Client: What is the target, and where does the binder sit on it?

Consultant: It is an HMA domain-containing protein from the grass family, Poaceae. The site is a largely helical surface with an adjoining strand. Every structure and binding effect here is computed rather than measured.

Client: The target sequence is: MSDKFYRMTVRMSIDCNGCYKRIRRVLLQMQEDLDSHLIDRKQQRVSVCGAFVPQDVAIKLRNKANRRVEILEIKEIDAGDGHRP

The starting minibinder, 94 residues long, is: DAFAIAYIMRLLKGLSRRDLRNFYIVTIDVIEDEEMTEEDVEDYAEDFAIVLSAVFKHAKRIIRRALRRFVRALARSPGARRYVRRAIERLLRQ

Predicted structure:
């Protein structure tokens, strides 16, 4: 468990409505881990924010969505931006 | 279906800000879905139920039925879409 607040952006394949819906479902199921999320279908990216351990969230997302997750960016967030993925 | 909308909107008052934000995200997806099928209605209702399960562990069958009607009301009525979107946005700004 992390005392630090992060924004993490990953690349995931989101080629169809079914893929989008699965990823949305998984992110909602992870609501205990995440403060917020954003799915960008056009750029094939998912951003998440929260007080988590980035590697743990990336692994959980990969396992639950059953698809490759490529970490693009991890940024520790100070006060002010914590709810914007 | 005004009754389903009123019932669901009342349940939102029990959500944390995080859970309300998650409910809003799914609501926007429903509002923007131009080709919703009956399978999609069930999928959206399940997504909403996941968000609500953090607060309402009992009466899931009744809530699930109301969620399906809620989703259908949003799909059928531009007025319902505008009302619900604005009402949730007001709750988030409190």
């Amino acid at each position: 468990m992390s005392d630090k607040f992060y924004r993490m952006t990953v690349r995931m394949s989101i080629d169809c409505n079914g893929c989008y819906k699965r990823i949305r479902r998984v992110l909602l199921q992870m609501q205990e881990d995440l403060d917020s999320h954003l799915i960008d279908r056009k750029q094939q990216r998912v951003s998440v924010c929260g007080a988590f351990v980035p590697q743990d969230v990336a692994i959980k997302l990969r396992n639950k969505a059953n698809r490759r997750v490529e970490i693009l960016e991890i940024k520790e967030i100070d006060a002010g931006d914590g709810h914007r993925p | 279906d005004a009754f389903a909308i009123a019932y669901i909107m009342r349940l939102l008052k029990g959500l944390s800000r995080r859970d309300l934000r998650n409910f809003y995200i799914v609501t926007i997806d429903v509002i923007e879905d131009e080709e919703m099928t009956e399978e999609d209605v069930e999928d959206y209702a399940e997504d909403f139920a996941i968000v609500l399960s953090a607060v309402f562990k009992h009466a899931k069958r009744i809530i699930r039925r109301a969620l399906r009607r809620f989703v259908r009301a949003l799909a059928r009525s531009p007025g319902a879409r505008r009302y619900v979107r604005r009402a949730i946005e007001r709750l988030l700004r409190q």

How do they meet?

Consultant: The binder's second and third helices face the target's basic Lys21, Arg24 and Arg25, its hydrophobic Leu28, and neighbours including Gln31 and Asp35. Each mutant is built on and compared with the baseline, the best design so far.

Client: In the binder's second helix, Arg18 hydrogen-bonds to the backbone of target Gln31 and rests against Asp35. What does R18L do?

Consultant: Predicted affinity is far lower, and no reliable complex emerges. Leucine's side chain cannot donate that hydrogen bond, which probably contributes.

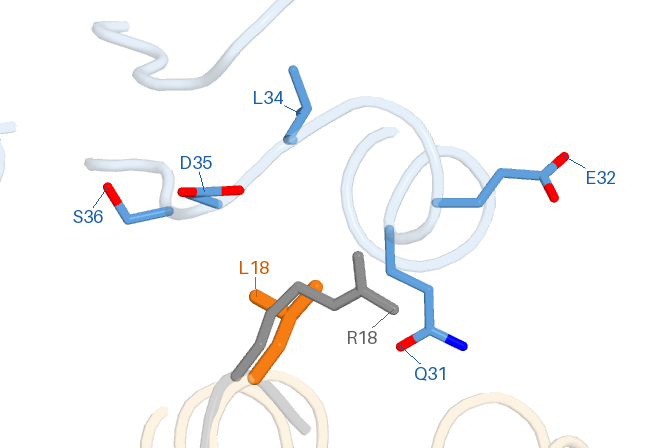
R18L near target Gln31 and Asp35, with the old side chain gray, the new one orange and target residues blue. In every panel, a dashed line is a polar contact in that particular model; the discussion ignores those that don't recur across predictions.

Client: In the third helix, Ile50 touches target Arg25, Leu28 and Gln29 and makes a backbone hydrogen bond to Gln31, while binder Val51 touches Leu28. What about I50Q with V51Y?

Consultant: The pair comes out far behind in the prediction, with no dependable placement. Added polarity or bulk may disturb packing around Leu28, but neither substitution can be singled out.

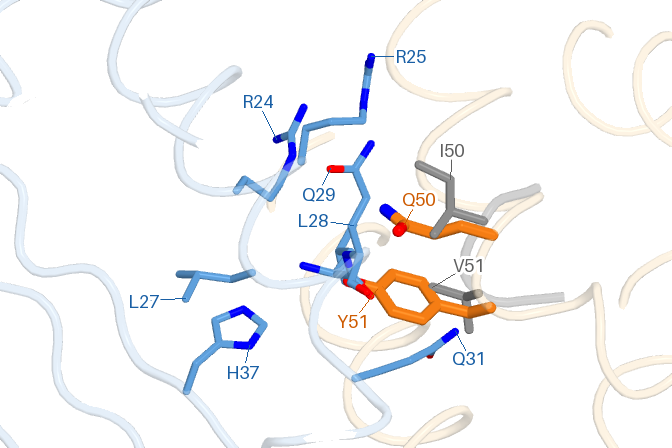
I50Q and V51Y laid onto the earlier design's pose, near target Arg25, Leu28, Gln29 and Gln31.

Client: And R18M, replacing the arginine beside target Gln31 and Asp35?

Consultant: It is predicted to bind worse. Methionine still touches Asp35 but loses the Gln31 bond, and binder Arg21 and Ile25 lose their hold on the target strand. A long side chain alone seems insufficient.

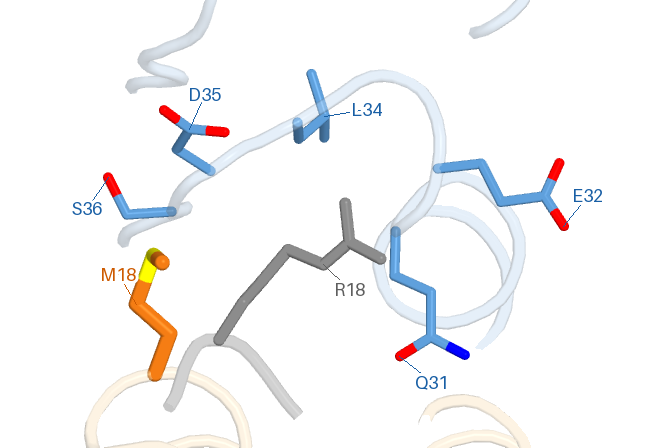
R18M beside target Gln31, Leu34 and Asp35.

Client: What if that same arginine becomes acidic, with R18E?

Consultant: This mutant falls far behind in the prediction and cannot be placed with confidence. Repulsion from target Glu32 and Asp35 is a plausible cause.

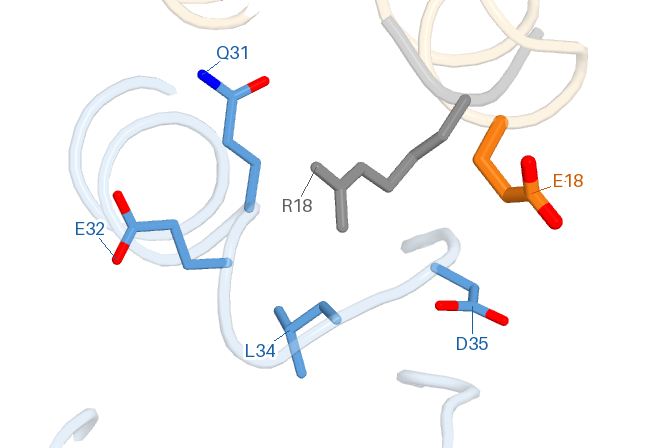
R18E near target Gln31, Glu32 and Asp35.

Client: Suppose it changes by R18K, together with A54E, where the binder's alanine only grazes target Gln31?

Consultant: Predicted affinity is about the same, so the baseline stays. Lysine touches target Asp35 and bonds to the backbones of Gln31 and Leu34, suggesting that a positive hydrogen-bond donor suits this spot. Binder Glu54 lies near the like-charged target Glu32, so opposing effects could be cancelling.

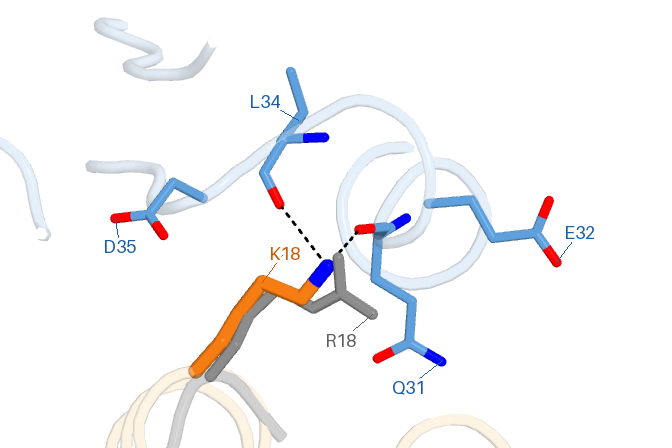
R18K beside target Gln31, Leu34 and Asp35.

Client: Asn22, in the binder's second helix, lies against target Leu28. How does N22R fare?

Consultant: It comes out behind in the prediction. Arginine touches target Leu28 and Gln31, and salt bridges form elsewhere, but binder Arg21 loses its bond to target Asp35 and binder Val51 leaves Leu28. The larger residue may push its neighbours out of position.

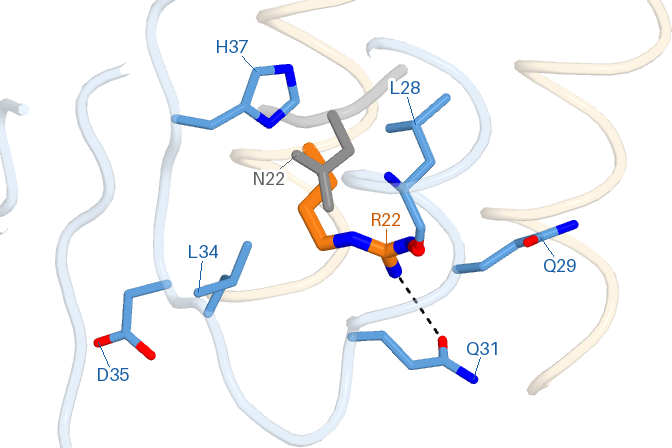
N22R near target Leu28, Gln31 and Asp35.

Client: Binder Val26, on the second helix, contacts target Leu28, and binder Tyr44, on the third, contacts target Arg24. What happens with V26R and Y44T?

Consultant: Together they are predicted to bind far worse, and the binding geometry is uncertain. A positive charge near Arg24 or the loss of tyrosine's ring could be responsible.

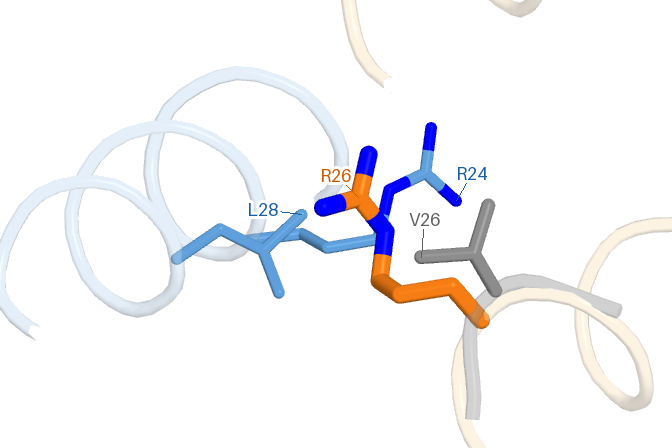
V26R laid onto the earlier design's pose, near target Arg24 and Leu28.

Client: Asp43 in the third helix has a backbone hydrogen bond with target Arg25. Does D43E matter?

Consultant: The prediction is essentially level, and the substitution is not kept. That bond persists, although binder Tyr44 loses contact with target Arg24. Keeping the charge probably makes the extra length tolerable.

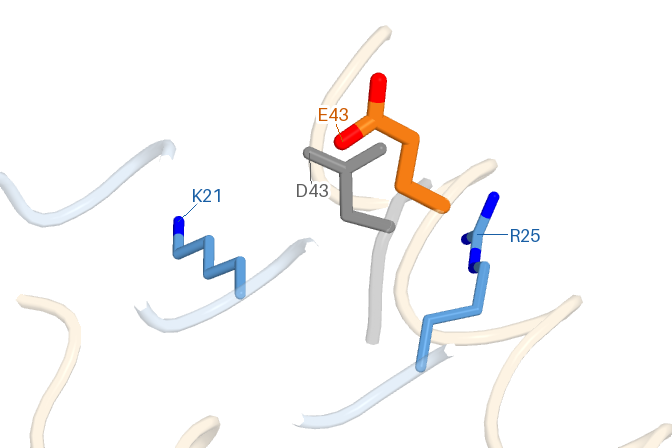
D43E beside target Lys21 and Arg25.

Client: What about V26A alone, trimming the valine that meets target Leu28?

Consultant: Predicted affinity is much lower, with no trustworthy arrangement of the chains. Alanine is probably too short to cover the leucine's hydrophobic surface.

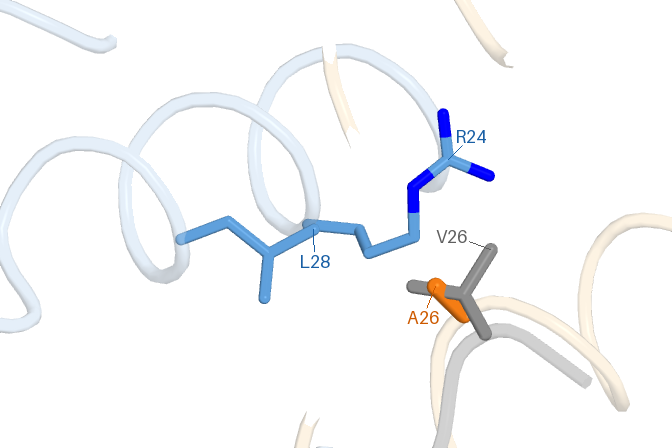
V26A near target Arg24 and Leu28.

Client: The third helix's Asp47 forms salt bridges with target Arg24 and Arg25 and touches Leu28. What does D47A give?

Consultant: It gives a mutant predicted to bind far worse, with no reliable docked position. Alanine cannot pair with either arginine, so the acid looks like an anchor.

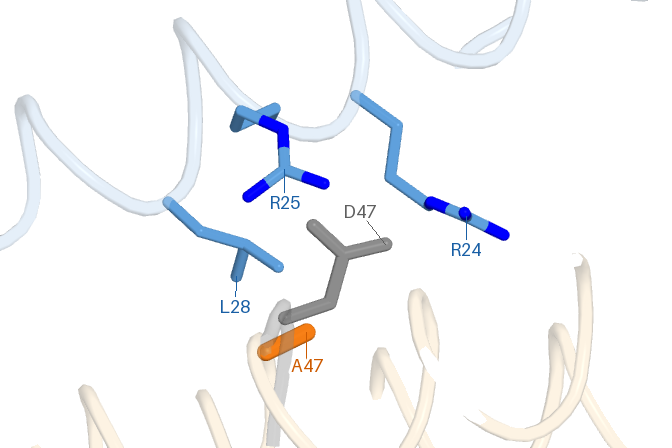
D47A beside target Arg24, Arg25 and Leu28.

Client: Ala59 sits in a binder loop, without lasting target contact. And A59E?

Consultant: It comes out ahead in the prediction and becomes the baseline. Glutamate makes no lasting contact either, so the contacts do not explain the gain.

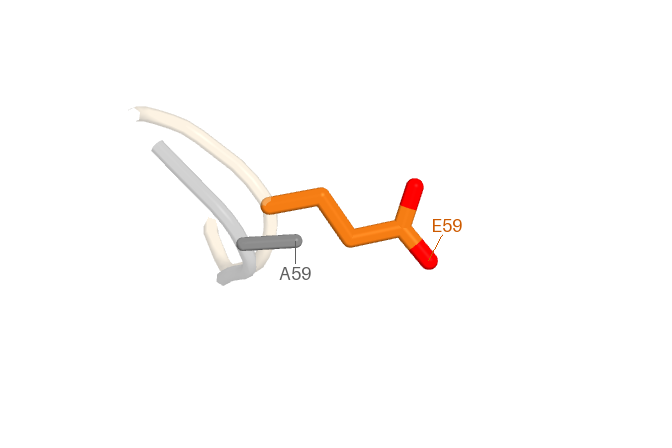
A59E, with no target residue close enough to be drawn.

Client: Asp19 in the second helix just brushes target Gln31, and Ala49 in the third has no consistent partner on the target. How do D19L and A49L do?

Consultant: Predicted affinity is higher, and both join A59E in the baseline. Binder Leu19 settles against Gln31, while Leu49 still lacks a partner. Binder Arg18, Arg21 and Asn22 gain hydrogen bonds to the target's Leu34 backbone, His83 and Gln31, respectively. Closer packing may seat the second helix better, but neither substitution can take sole credit.

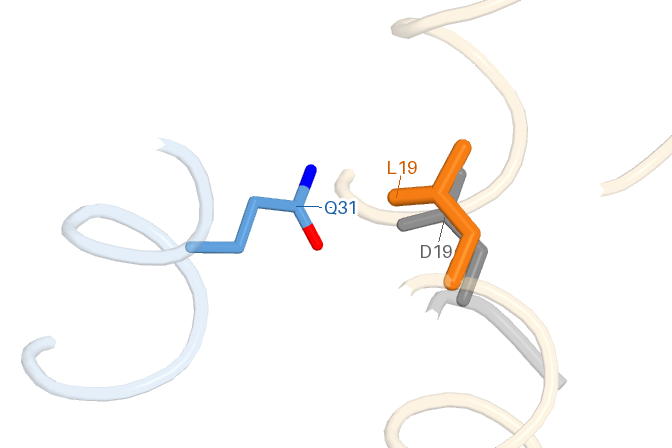
D19L beside target Gln31.

Client: Asp29, further along the second helix, leans on and hydrogen-bonds to target Tyr20, and forms a salt bridge with Arg24. What about D29S?

Consultant: The prediction puts it far behind the baseline. Serine keeps the hydrogen bond but loses the packing and salt bridge, and binder Arg21 loses its bond to target His83. A hydrogen bond apparently cannot replace the charge pairing and fuller contact.

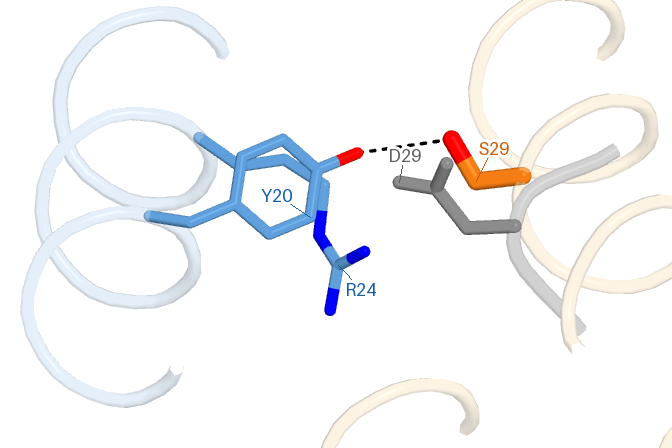
D29S near target Tyr20 and Arg24.

Client: Asp40 in the third helix pairs with target Lys21. What follows from D40G?

Consultant: Predicted affinity hardly moves, and the baseline keeps aspartate. Glycine loses the salt bridge, and the bond between binder Arg21 and target His83 also goes. This charge pair seems to contribute little.

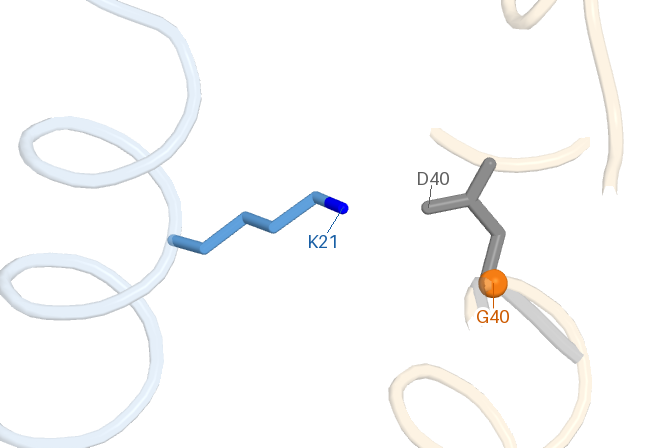
D40G near target Lys21.

Client: In the current baseline, binder Val51 only skims target Leu28 and Gln31. How does V51L compare?

Consultant: It is predicted to bind worse. Leucine contacts both more fully, but binder Asn22 and Ile50 lose their hydrogen bonds to Gln31. The extra bulk may nudge that glutamine away from its partners.

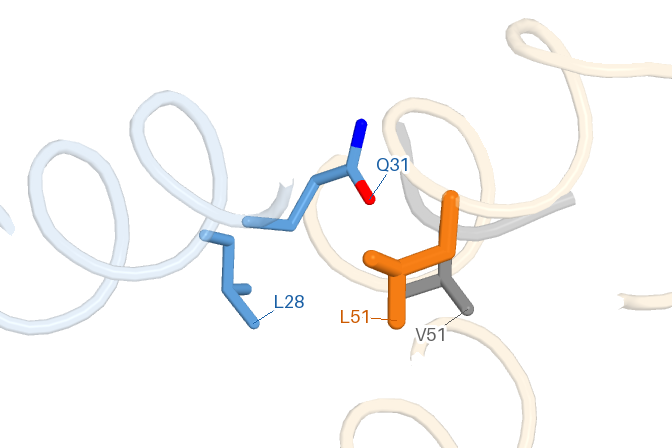
V51L beside target Leu28 and Gln31.

Client: Ile25 in the binder's second helix rests on target His37. What does I25S do?

Consultant: This mutant is predicted to bind better and becomes the baseline. Serine scarcely reaches His37, so the contacts offer no clear reason for the gain.

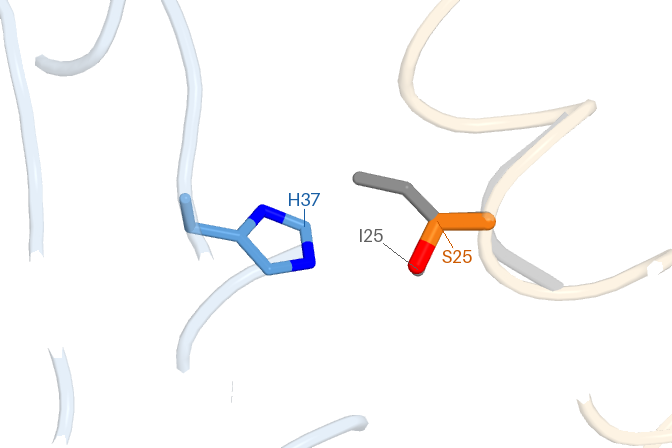
I25S near target His37.

Client: Which design is best overall?

Consultant: The one carrying D19L, I25S, A49L and A59E. Its predicted affinity is far higher than the starting design's, and its interface is modelled with confidence.

Its sequence is: DAFAIAYIMRLLKGLSRRLLRNFYSVTIDVIEDEEMTEEDVEDYAEDFLIVLSAVFKHEKRIIRRALRRFVRALARSPGARRYVRRAIERLLRQ

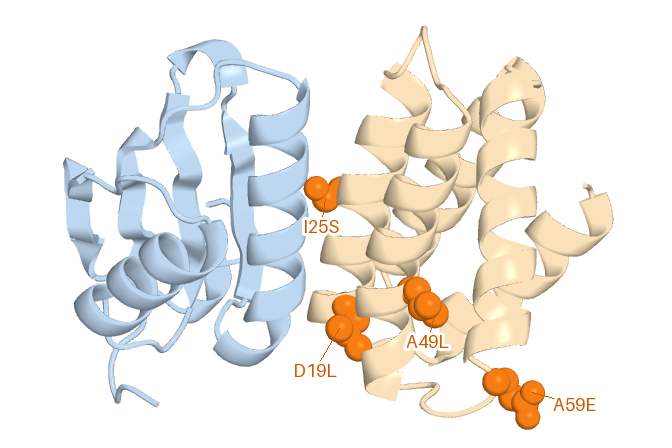
The whole final complex, with the target pale blue, the binder pale orange and side chains that differ from the start as orange spheres.

Client: So what does this target want from a binder?

Consultant: The predictions favor acidic side chains at binder positions 29 and 47, facing the target's Arg24 and Arg25 patch, while the acid at 40 appears dispensable. Around target Leu28 they favor a close fit from binder Val26, Asn22, Ile50 and Val51, although the evidence for Ile50 comes from a paired change. At binder position 18 they favor arginine, or possibly lysine, beside target Gln31 and Asp35.

They also favor serine at binder position 25, glutamate at 59, and leucines at 19 and 49 taken together, for less certain reasons. They argue against neutralizing the acids at 29 or 47, shrinking 26, enlarging 22 or 51, and putting a hydrophobic or acidic side chain at 18.